# Side-chain substitutions in a minibinder against a bacterial FAS1 domain

The binder covers a patch of a bacterial FAS1 domain-containing protein where several helices meet a set of strands and their adjoining loops. Much of this surface is nonpolar, with charged residues around it. The starting design, a helical minibinder of 88 residues, lays its third and fourth helices across the patch and rests its first helix alongside.

Target sequence: MTAADLVDTLKGEGPFTVFAPSDDAFAALPEGTVETLVKPENKDRLTAILLLHVLPGKVMAADVAGQVLDPGTAGGATVHIDGSNGVTVNAANVVTADIECTNGVIHVIDAVLLPSG

Starting binder sequence: MKFNSKEYNRKAKKYRKKLIKVLKKGGSAKEKAKEAREIFKEIKKEMGKAGLLGVAINVFLEALVNIDIDEEDFEEIFEEFEEVLEED

A model of the two together, with the target as the first chain:
């Protein structure tokens, strides 16, 4: 997926829900993980990582409270959202929810979402 | 000293602010991309490829929901990020 394909995937759609990892979450990535992701043969993984953090539509914490669901991300891969006790996205906890933005909402998470393969 | 998460977070915040300023400027996509490329190179020099990845991804995520960024600007700047990240 090229940068042009990424833009085509995201254009015309909004609002978006973004799961934004904290700086500490990025700092905690295993050292070998980043070096693997930046290899030229893994170029498509960069766009996949970005899009894994993006849901089409505006999803507020209240919308998922008491629910467990597996929505598709903008990249097509799914994430597992569990709103039973706070909100988790895969293994990441939402530590700050419902930051309203002009074209969507940000939820800050405590771990980076990575493609599973 | 070993890895210092407070120093990492301070640099990450500094560079995110610099990149967001570039995204909000007027001007051509090419001029913005050129300016962003220099910042990406500085991030990689000071924080490594890992730091560049983290700072840039969060800037792009914020741009999607908070900045009325032109599609051409997003594309050109993302391409520069990929190139800088790939370079040795």
């Amino acid at each position: 997926m090229t940068a042009a394909d990424l833009v085509d995937t995201l254009k015309g759609e909004g609002p978006f829900t973004v799961f934004a990892p904290s700086d500490d979450a990025f700092a905690a990535l295993p050292e070998g993980t980043v070096e693997t992701l930046v290899k030229p043969e893994n170029k498509d993984r960069l766009t996949a990582i970005l899009l894994l953090h993006v849901l089409p539509g505006k999803v507020m914490a209240a919308d998922v409270a008491g629910q467990v669901l597996d929505p598709g991300t903008a990249g097509g891969a799914t994430v597992h959202i569990d709103g039973s006790n706070g909100v988790t996205v895969n293994a990441a906890n939402v530590v700050t929810a419902d930051i309203e933005c002009t074209n969507g909402v940000i939820h800050v998470i405590d771990a980076v979402l990575l493609p599973s393969g | 000293m070993k890895f210092n998460s407070k120093e990492y977070n301070r640099k990450a915040k500094k560079y995110r602010k610099k990149l967001i300023k570039v995204l909000k400027k007027g001007g051509s996509a090419k001029e913005k991309a050129k300016e962003a490329r220099e910042i990406f190179k500085e991030i990689k020099k000071e924080m490594g490829k890992a730091g560049l990845l983290g700072v840039a991804i969060n800037v792009f995520l914020e741009a999607l929901v908070n900045i009325d960024i032109d599609e051409e600007d997003f594309e050109e700047i993302f391409e520069e990020f990929e190139e800088v990240l790939e370079e040795d």

All structures and changes in binding described here come from computation, not measurement. Each trial makes one substitution in the binder and compares it with the running best, initially the starting design.

## Trial 1: Phe78Ile

Phe78Ile is predicted to make the binder engage the target less well. In the fourth helix, Phe78 lies against the target's Ala3, Leu6 and Thr47. Isoleucine keeps the first two but loses Thr47, suggesting that a shorter, branched side chain cannot span this site.

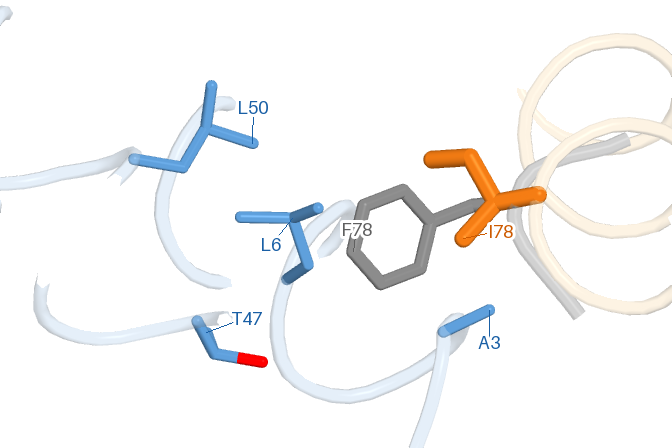
Phe78Ile is shown near target Ala3, Leu6, Thr47 and Leu50, with the old side chain gray, the new one orange and target residues blue. Dashes in these pictures mark polar contacts in a single prediction; a bond that most other predictions lack is treated as absent in the text.

## Trial 2: Val65Gln

For the Val65Gln variant, the predicted strength of binding shrinks. Val65, in the third helix, nestles among the target's Phe16, Val18, Cys101, Asn103, Gly104 and Ile106, while its backbone hydrogen-bonds to Thr102 and Asn103. Glutamine adds hydrogen bonds to the backbone of target Phe16 and Val105, but gives up some packing and the bonding to Thr102. The pocket seems to suit a compact, nonpolar occupant.

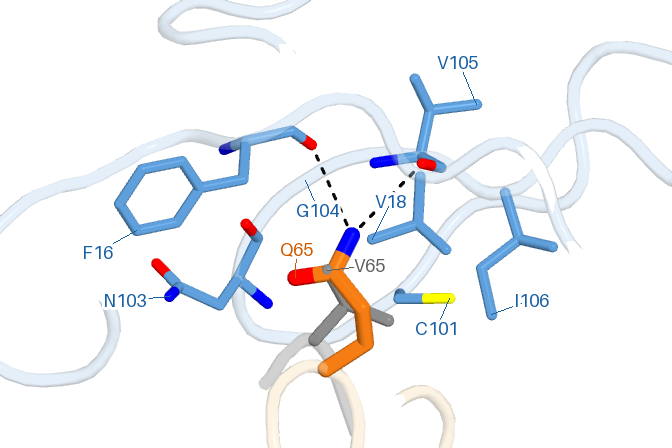
Val65Gln is shown with target Phe16, Val18, Cys101 and Ile106.

## Trial 3: Ala50Glu

Ala50Glu can be regarded as neutral for predicted binding. Alanine and glutamate at this third-helix position both touch the target's Val34. The added carboxylate finds no polar partner, which may explain why it brings no benefit.

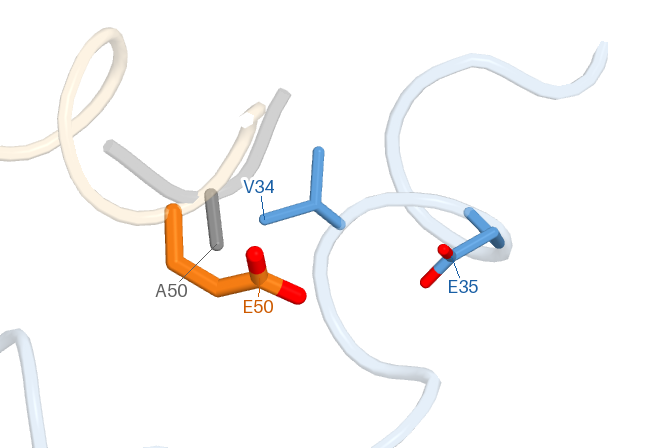
Ala50Glu is shown beside target Val34 and Glu35.

## Trial 4: Leu64Asp

With Leu64Asp, the binder's modelled hold is far looser. Aspartate still meets the target's Leu10, as leucine does, but places a charge in a hydrophobic part of the interface, where shedding water is probably costly. Nearby in the third helix, Phe60 loses touch with target Leu50, and Val65 loses a hydrogen bond to target Thr102.

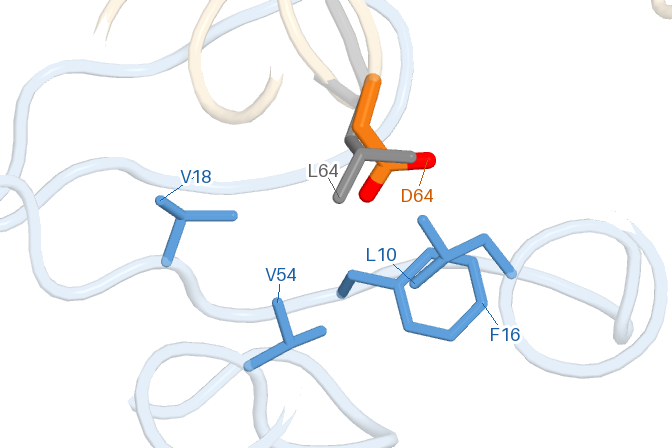
Leu64Asp is shown among target Leu10, Phe16, Val18 and Val54.

## Trial 5: Glu82Ile

Glu82Ile leaves the binder attaching about as well in the predictions. This fourth-helix position exchanges contact with the target's Leu46 for contact with Lys43. Glutamate has no salt bridge to lose here, and the extra hydrophobicity earns nothing evident.

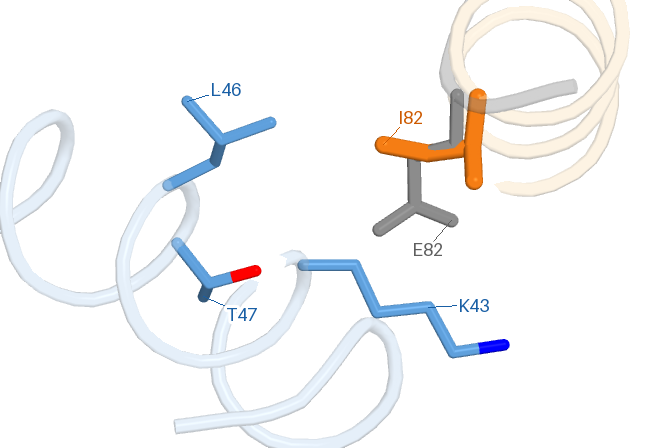
Glu82Ile is shown near target Lys43, Leu46 and Thr47.

## Trial 6: Glu75Arg

In the Glu75Arg variant, computed binding strength persists. Glu75, also in the fourth helix, rests against the target's Ala3 and Ala4, whereas arginine leans on Val7. Neither forms a salt bridge, which may be why reversing the charge matters little.

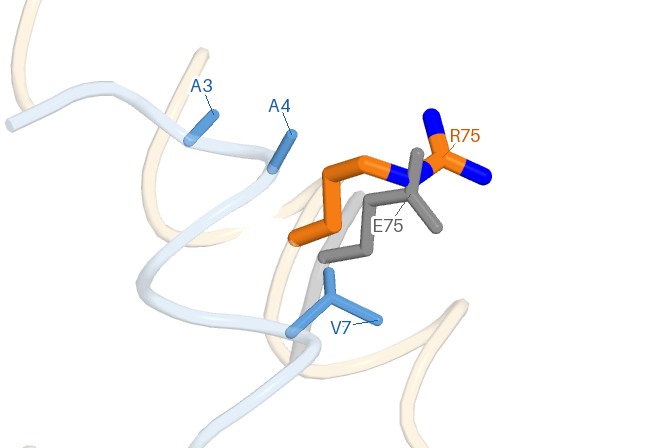
Glu75Arg is shown beside target Ala3, Ala4 and Val7.

## Trial 7: Ala50Lys

Ala50Lys counts as an upgrade to predicted binding. Where alanine only touches the target's Val34, lysine extends along Leu29 and hydrogen-bonds to the backbone of Ala27 and Leu29. Its amino group can donate hydrogen bonds to backbone carbonyls, which the glutamate tried earlier cannot, and this plausibly separates the two. The binder's Lys49 takes over at Val34, and its Leu53 gains contact with target Phe26. This variant becomes the running best.

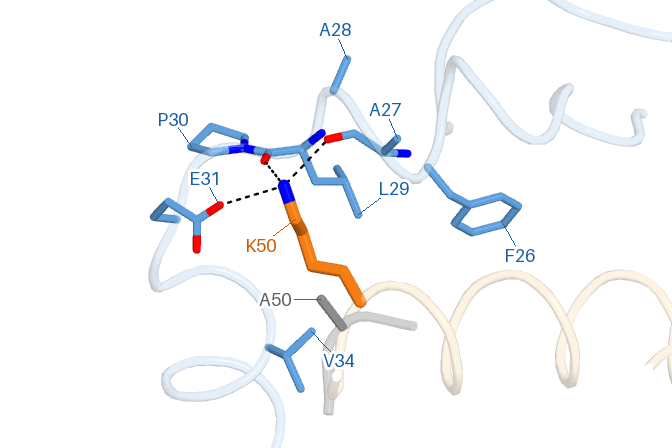
Ala50Lys is shown with target Ala27, Leu29, Glu31 and Val34.

## Trial 8: Leu53Lys

Leu53Lys loosens the predicted hold considerably. In the running best, this third-helix leucine sits against the target's Phe26, whereas lysine turns toward Leu37 and Leu46. The likely penalty is a lost hydrophobic fit combined with an unpaired charge among nonpolar side chains.

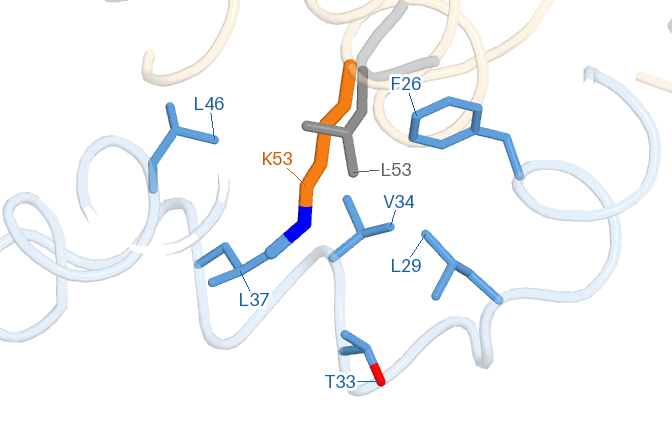
Leu53Lys is shown among target Phe26, Val34, Leu37 and Leu46.

## Trial 9: Ser5Thr

Ser5Thr is expected to make the binder attach no differently. Either residue in the first helix only grazes the target's Asp24, so the added methyl group has little to act on.

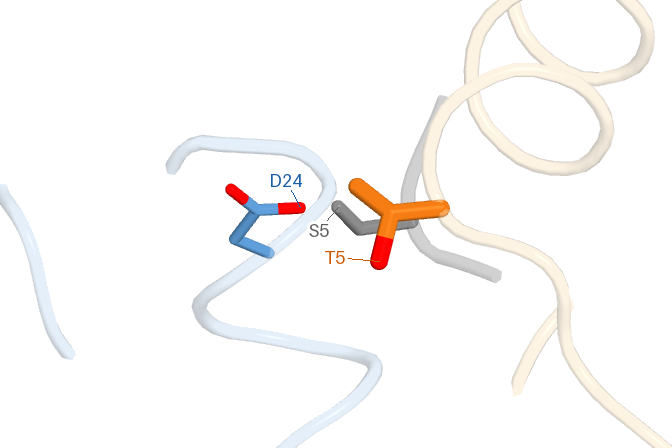
Ser5Thr is shown near target Asp24.

## Trial 10: Leu61Ile

For Leu61Ile, predicted binding strength falls sharply. Leu61 projects from the third helix toward the target's Val18, Leu50 and His53. Isoleucine retains only Val18, and the binder's Val65 loses contact with target Phe16. Because the two residues are isomers, shape is the probable cause: isoleucine branches closer to the backbone and fills the space differently.

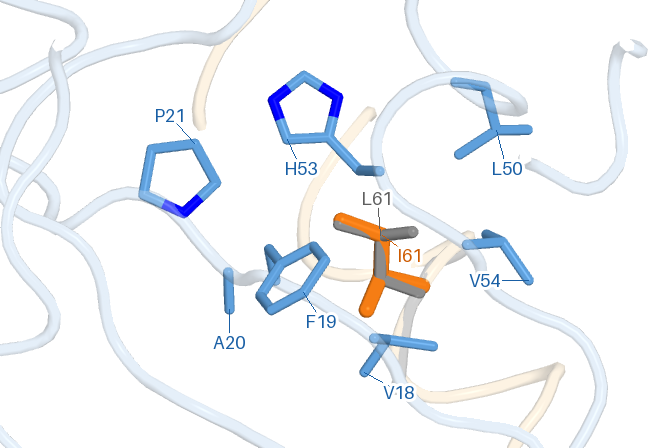
Leu61Ile is shown with target Val18, Leu50 and His53.

## Trial 11: Phe78Met

Phe78Met amounts to a downgrade in modelled binding. In the running best, the ring touches the target's Leu6, Leu46, Thr47 and Leu50. Methionine keeps only Leu6, and the binder's Phe74 also parts from target Leu50. Together with the isoleucine trial, this suggests that hydrophobicity cannot replace the breadth of the ring.

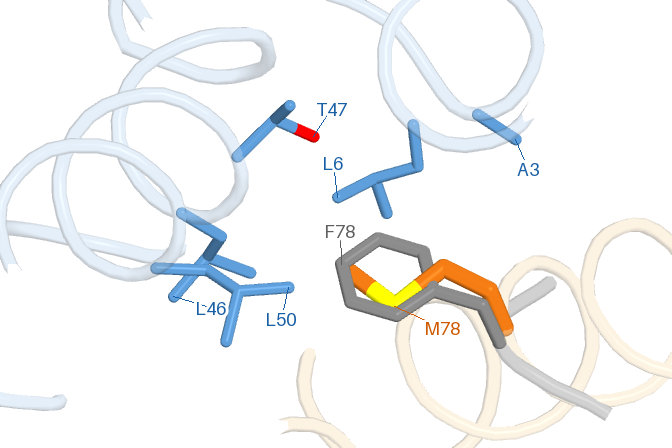
Phe78Met is shown among target Leu6, Leu46, Thr47 and Leu50.

## Trial 12: Val65Gln with Lys50 present

When Val65Gln is made in the current running best, the computed hold is looser. Glutamine again bonds to the backbone of target Phe16 and Val105 and no longer fits against Asn103 and Gly104. The binder's Phe74 and Phe78 also lose target Leu50. In both settings, the new hydrogen bonds apparently fail to repay the loss of valine's close fit.

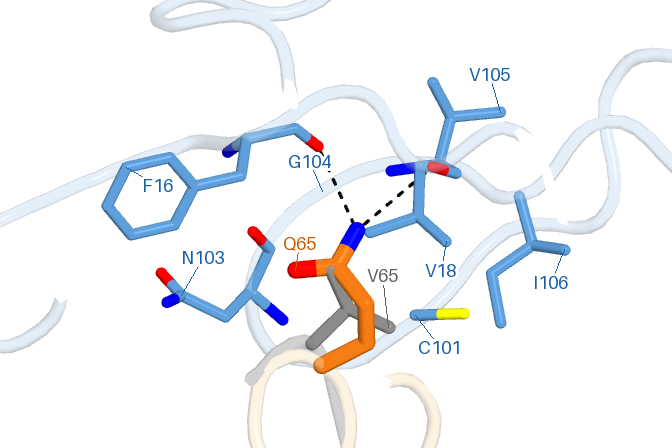
Val65Gln is shown with target Phe16, Val18, Asn103, Gly104 and Val105.

## Trial 13: Leu61Arg

Leu61Arg makes the binder engage far less well in the predictions. Arginine touches the target's Val18 and Ala20 but abandons Leu50 and His53, and the binder's Phe60, Leu64 and Val65 all lose hydrophobic contacts. As with isoleucine, a poor fit seems to unsettle the neighbors, here probably aggravated by a buried charge.

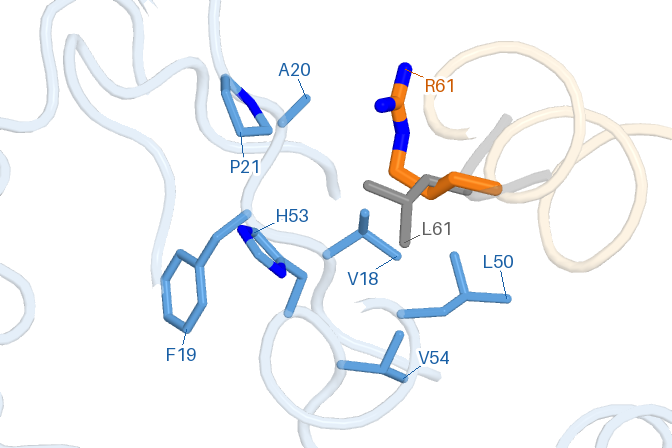
Leu61Arg is shown with target Val18, Ala20, Leu50 and His53.

## Trial 14: Tyr8Arg

For the Tyr8Arg variant, the predicted strength of binding grows. Tyr8, in the first helix, lies against the target's Asp23 and Ala27. Arginine preserves the Ala27 contact and forms a salt bridge with Asp24, so a positive charge appears well matched to this acidic edge. The variant, which also carries Lys50, becomes the running best.

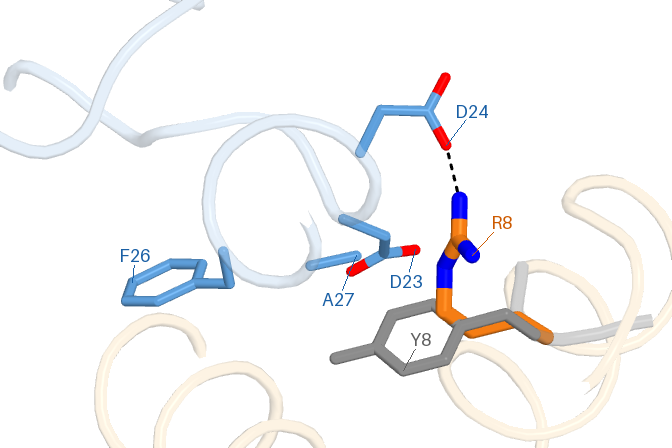
Tyr8Arg is shown beside target Asp23, Asp24 and Ala27.

## Trial 15: Glu86Gln

Glu86Gln is best read as neutral for computed binding. Near the end of the fourth helix, both side chains touch the target's Val38, a contact that should not depend on charge.

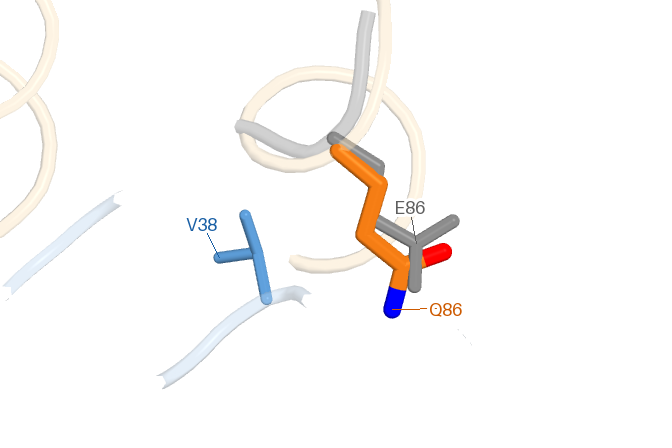
Glu86Gln is shown next to target Val38.

## Trial 16: Leu64Ile

With Leu64Ile, the predicted hold is neither appreciably tighter nor looser. Isoleucine keeps leucine's contact with the target's Val54 and adds Leu10 and Phe16, without a clear gain. Given the aspartate result, position 64 seems to need nonpolar character while tolerating a change in branching. Leucine stays in the running best.

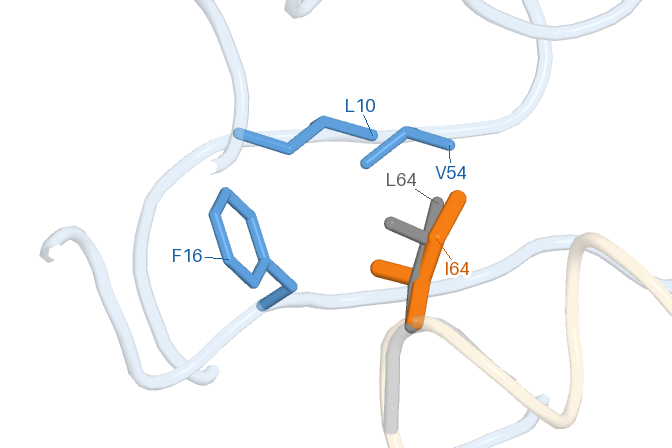
Leu64Ile is shown among target Leu10, Phe16 and Val54.

## Trial 17: Arg8Phe

Arg8Phe is predicted to make the binder attach less well. Phenylalanine lies against the target's Asp23 and Ala27, much as tyrosine does, and the salt bridge to Asp24 disappears. With both aromatic residues trailing arginine, the charge pair is the likely source of its advantage.

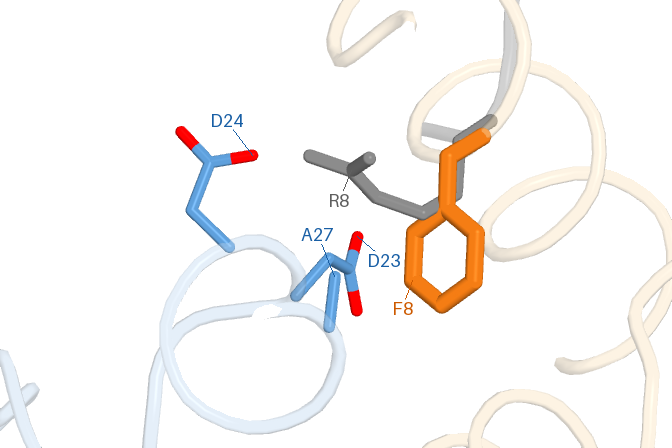
Arg8Phe is shown beside target Asp23, Asp24 and Ala27.

## Trial 18: Lys44Arg

In the Lys44Arg variant, expected binding strength holds steady. The position lies in the binder's second helix, where neither side chain makes lasting contact with the target.

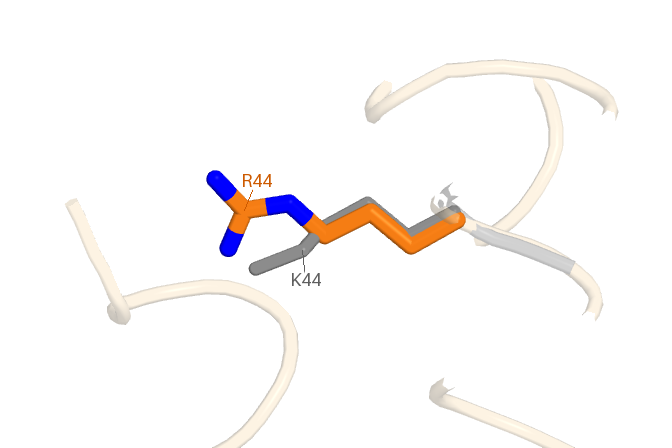
Lys44Arg is shown with no target residue close enough to draw.

## Trial 19: Glu46Asp

Glu46Asp is essentially neutral for predicted binding. This second-helix residue of the binder keeps its charge when shortened, and neither form consistently reaches the target.

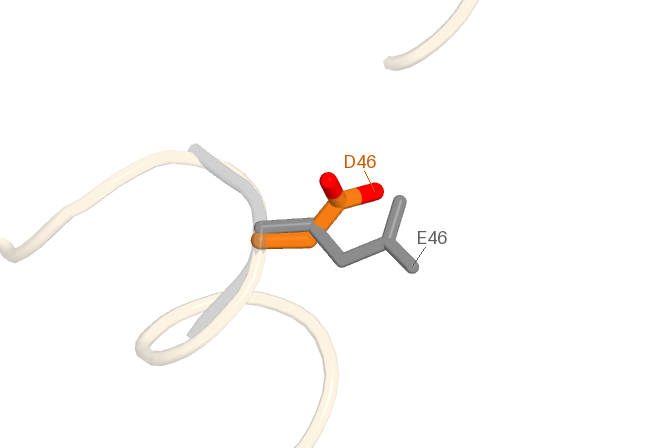
Glu46Asp is shown with no target residue in range.

## The final design

The best design overall carries Ala50Lys and Tyr8Arg. It is predicted to bind far better than the starting design, and its interface is modelled with confidence. In this model, Lys50 also forms a salt bridge with the target's Glu31.

Final binder sequence: MKFNSKERNRKAKKYRKKLIKVLKKGGSAKEKAKEAREIFKEIKKEMGKKGLLGVAINVFLEALVNIDIDEEDFEEIFEEFEEVLEED

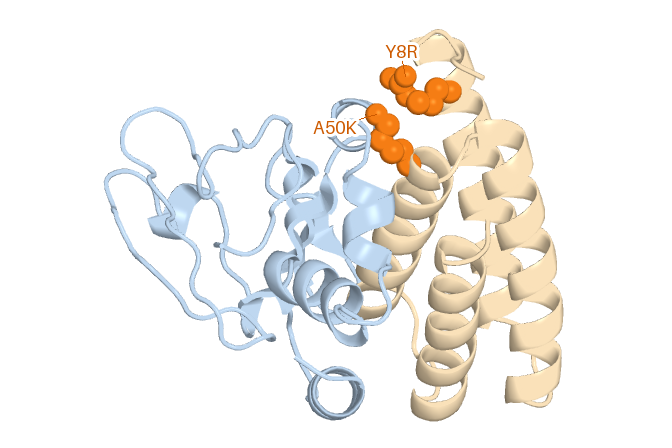
The final complex is shown with the target pale blue, the binder pale orange and the side chains that differ from the start as orange spheres.

## What the target asks of a binder

The predictions favor a closely fitted hydrophobic center on the binder's third and fourth helices. They prefer leucine at position 61, reaching target Val18, Leu50 and His53; a compact valine at 65, beside target Cys101 and Ile106; and a broad aromatic ring at 78, between target Leu6 and Thr47. Position 53 suits leucine against target Phe26, while 64 accepts leucine or isoleucine.

At the edge, they favor long, positive side chains with specific partners: arginine at binder position 8 for target Asp24, and lysine at 50 for the backbone of target Ala27 and Leu29 and the nearby Glu31. The substitutions tried at binder positions 5, 44, 46, 75, 82 and 86 make little difference. The changes to avoid are charges at 53, 61 or 64, glutamine at 65, smaller nonpolar residues at 78, and even the seemingly conservative exchange of leucine for isoleucine at 61.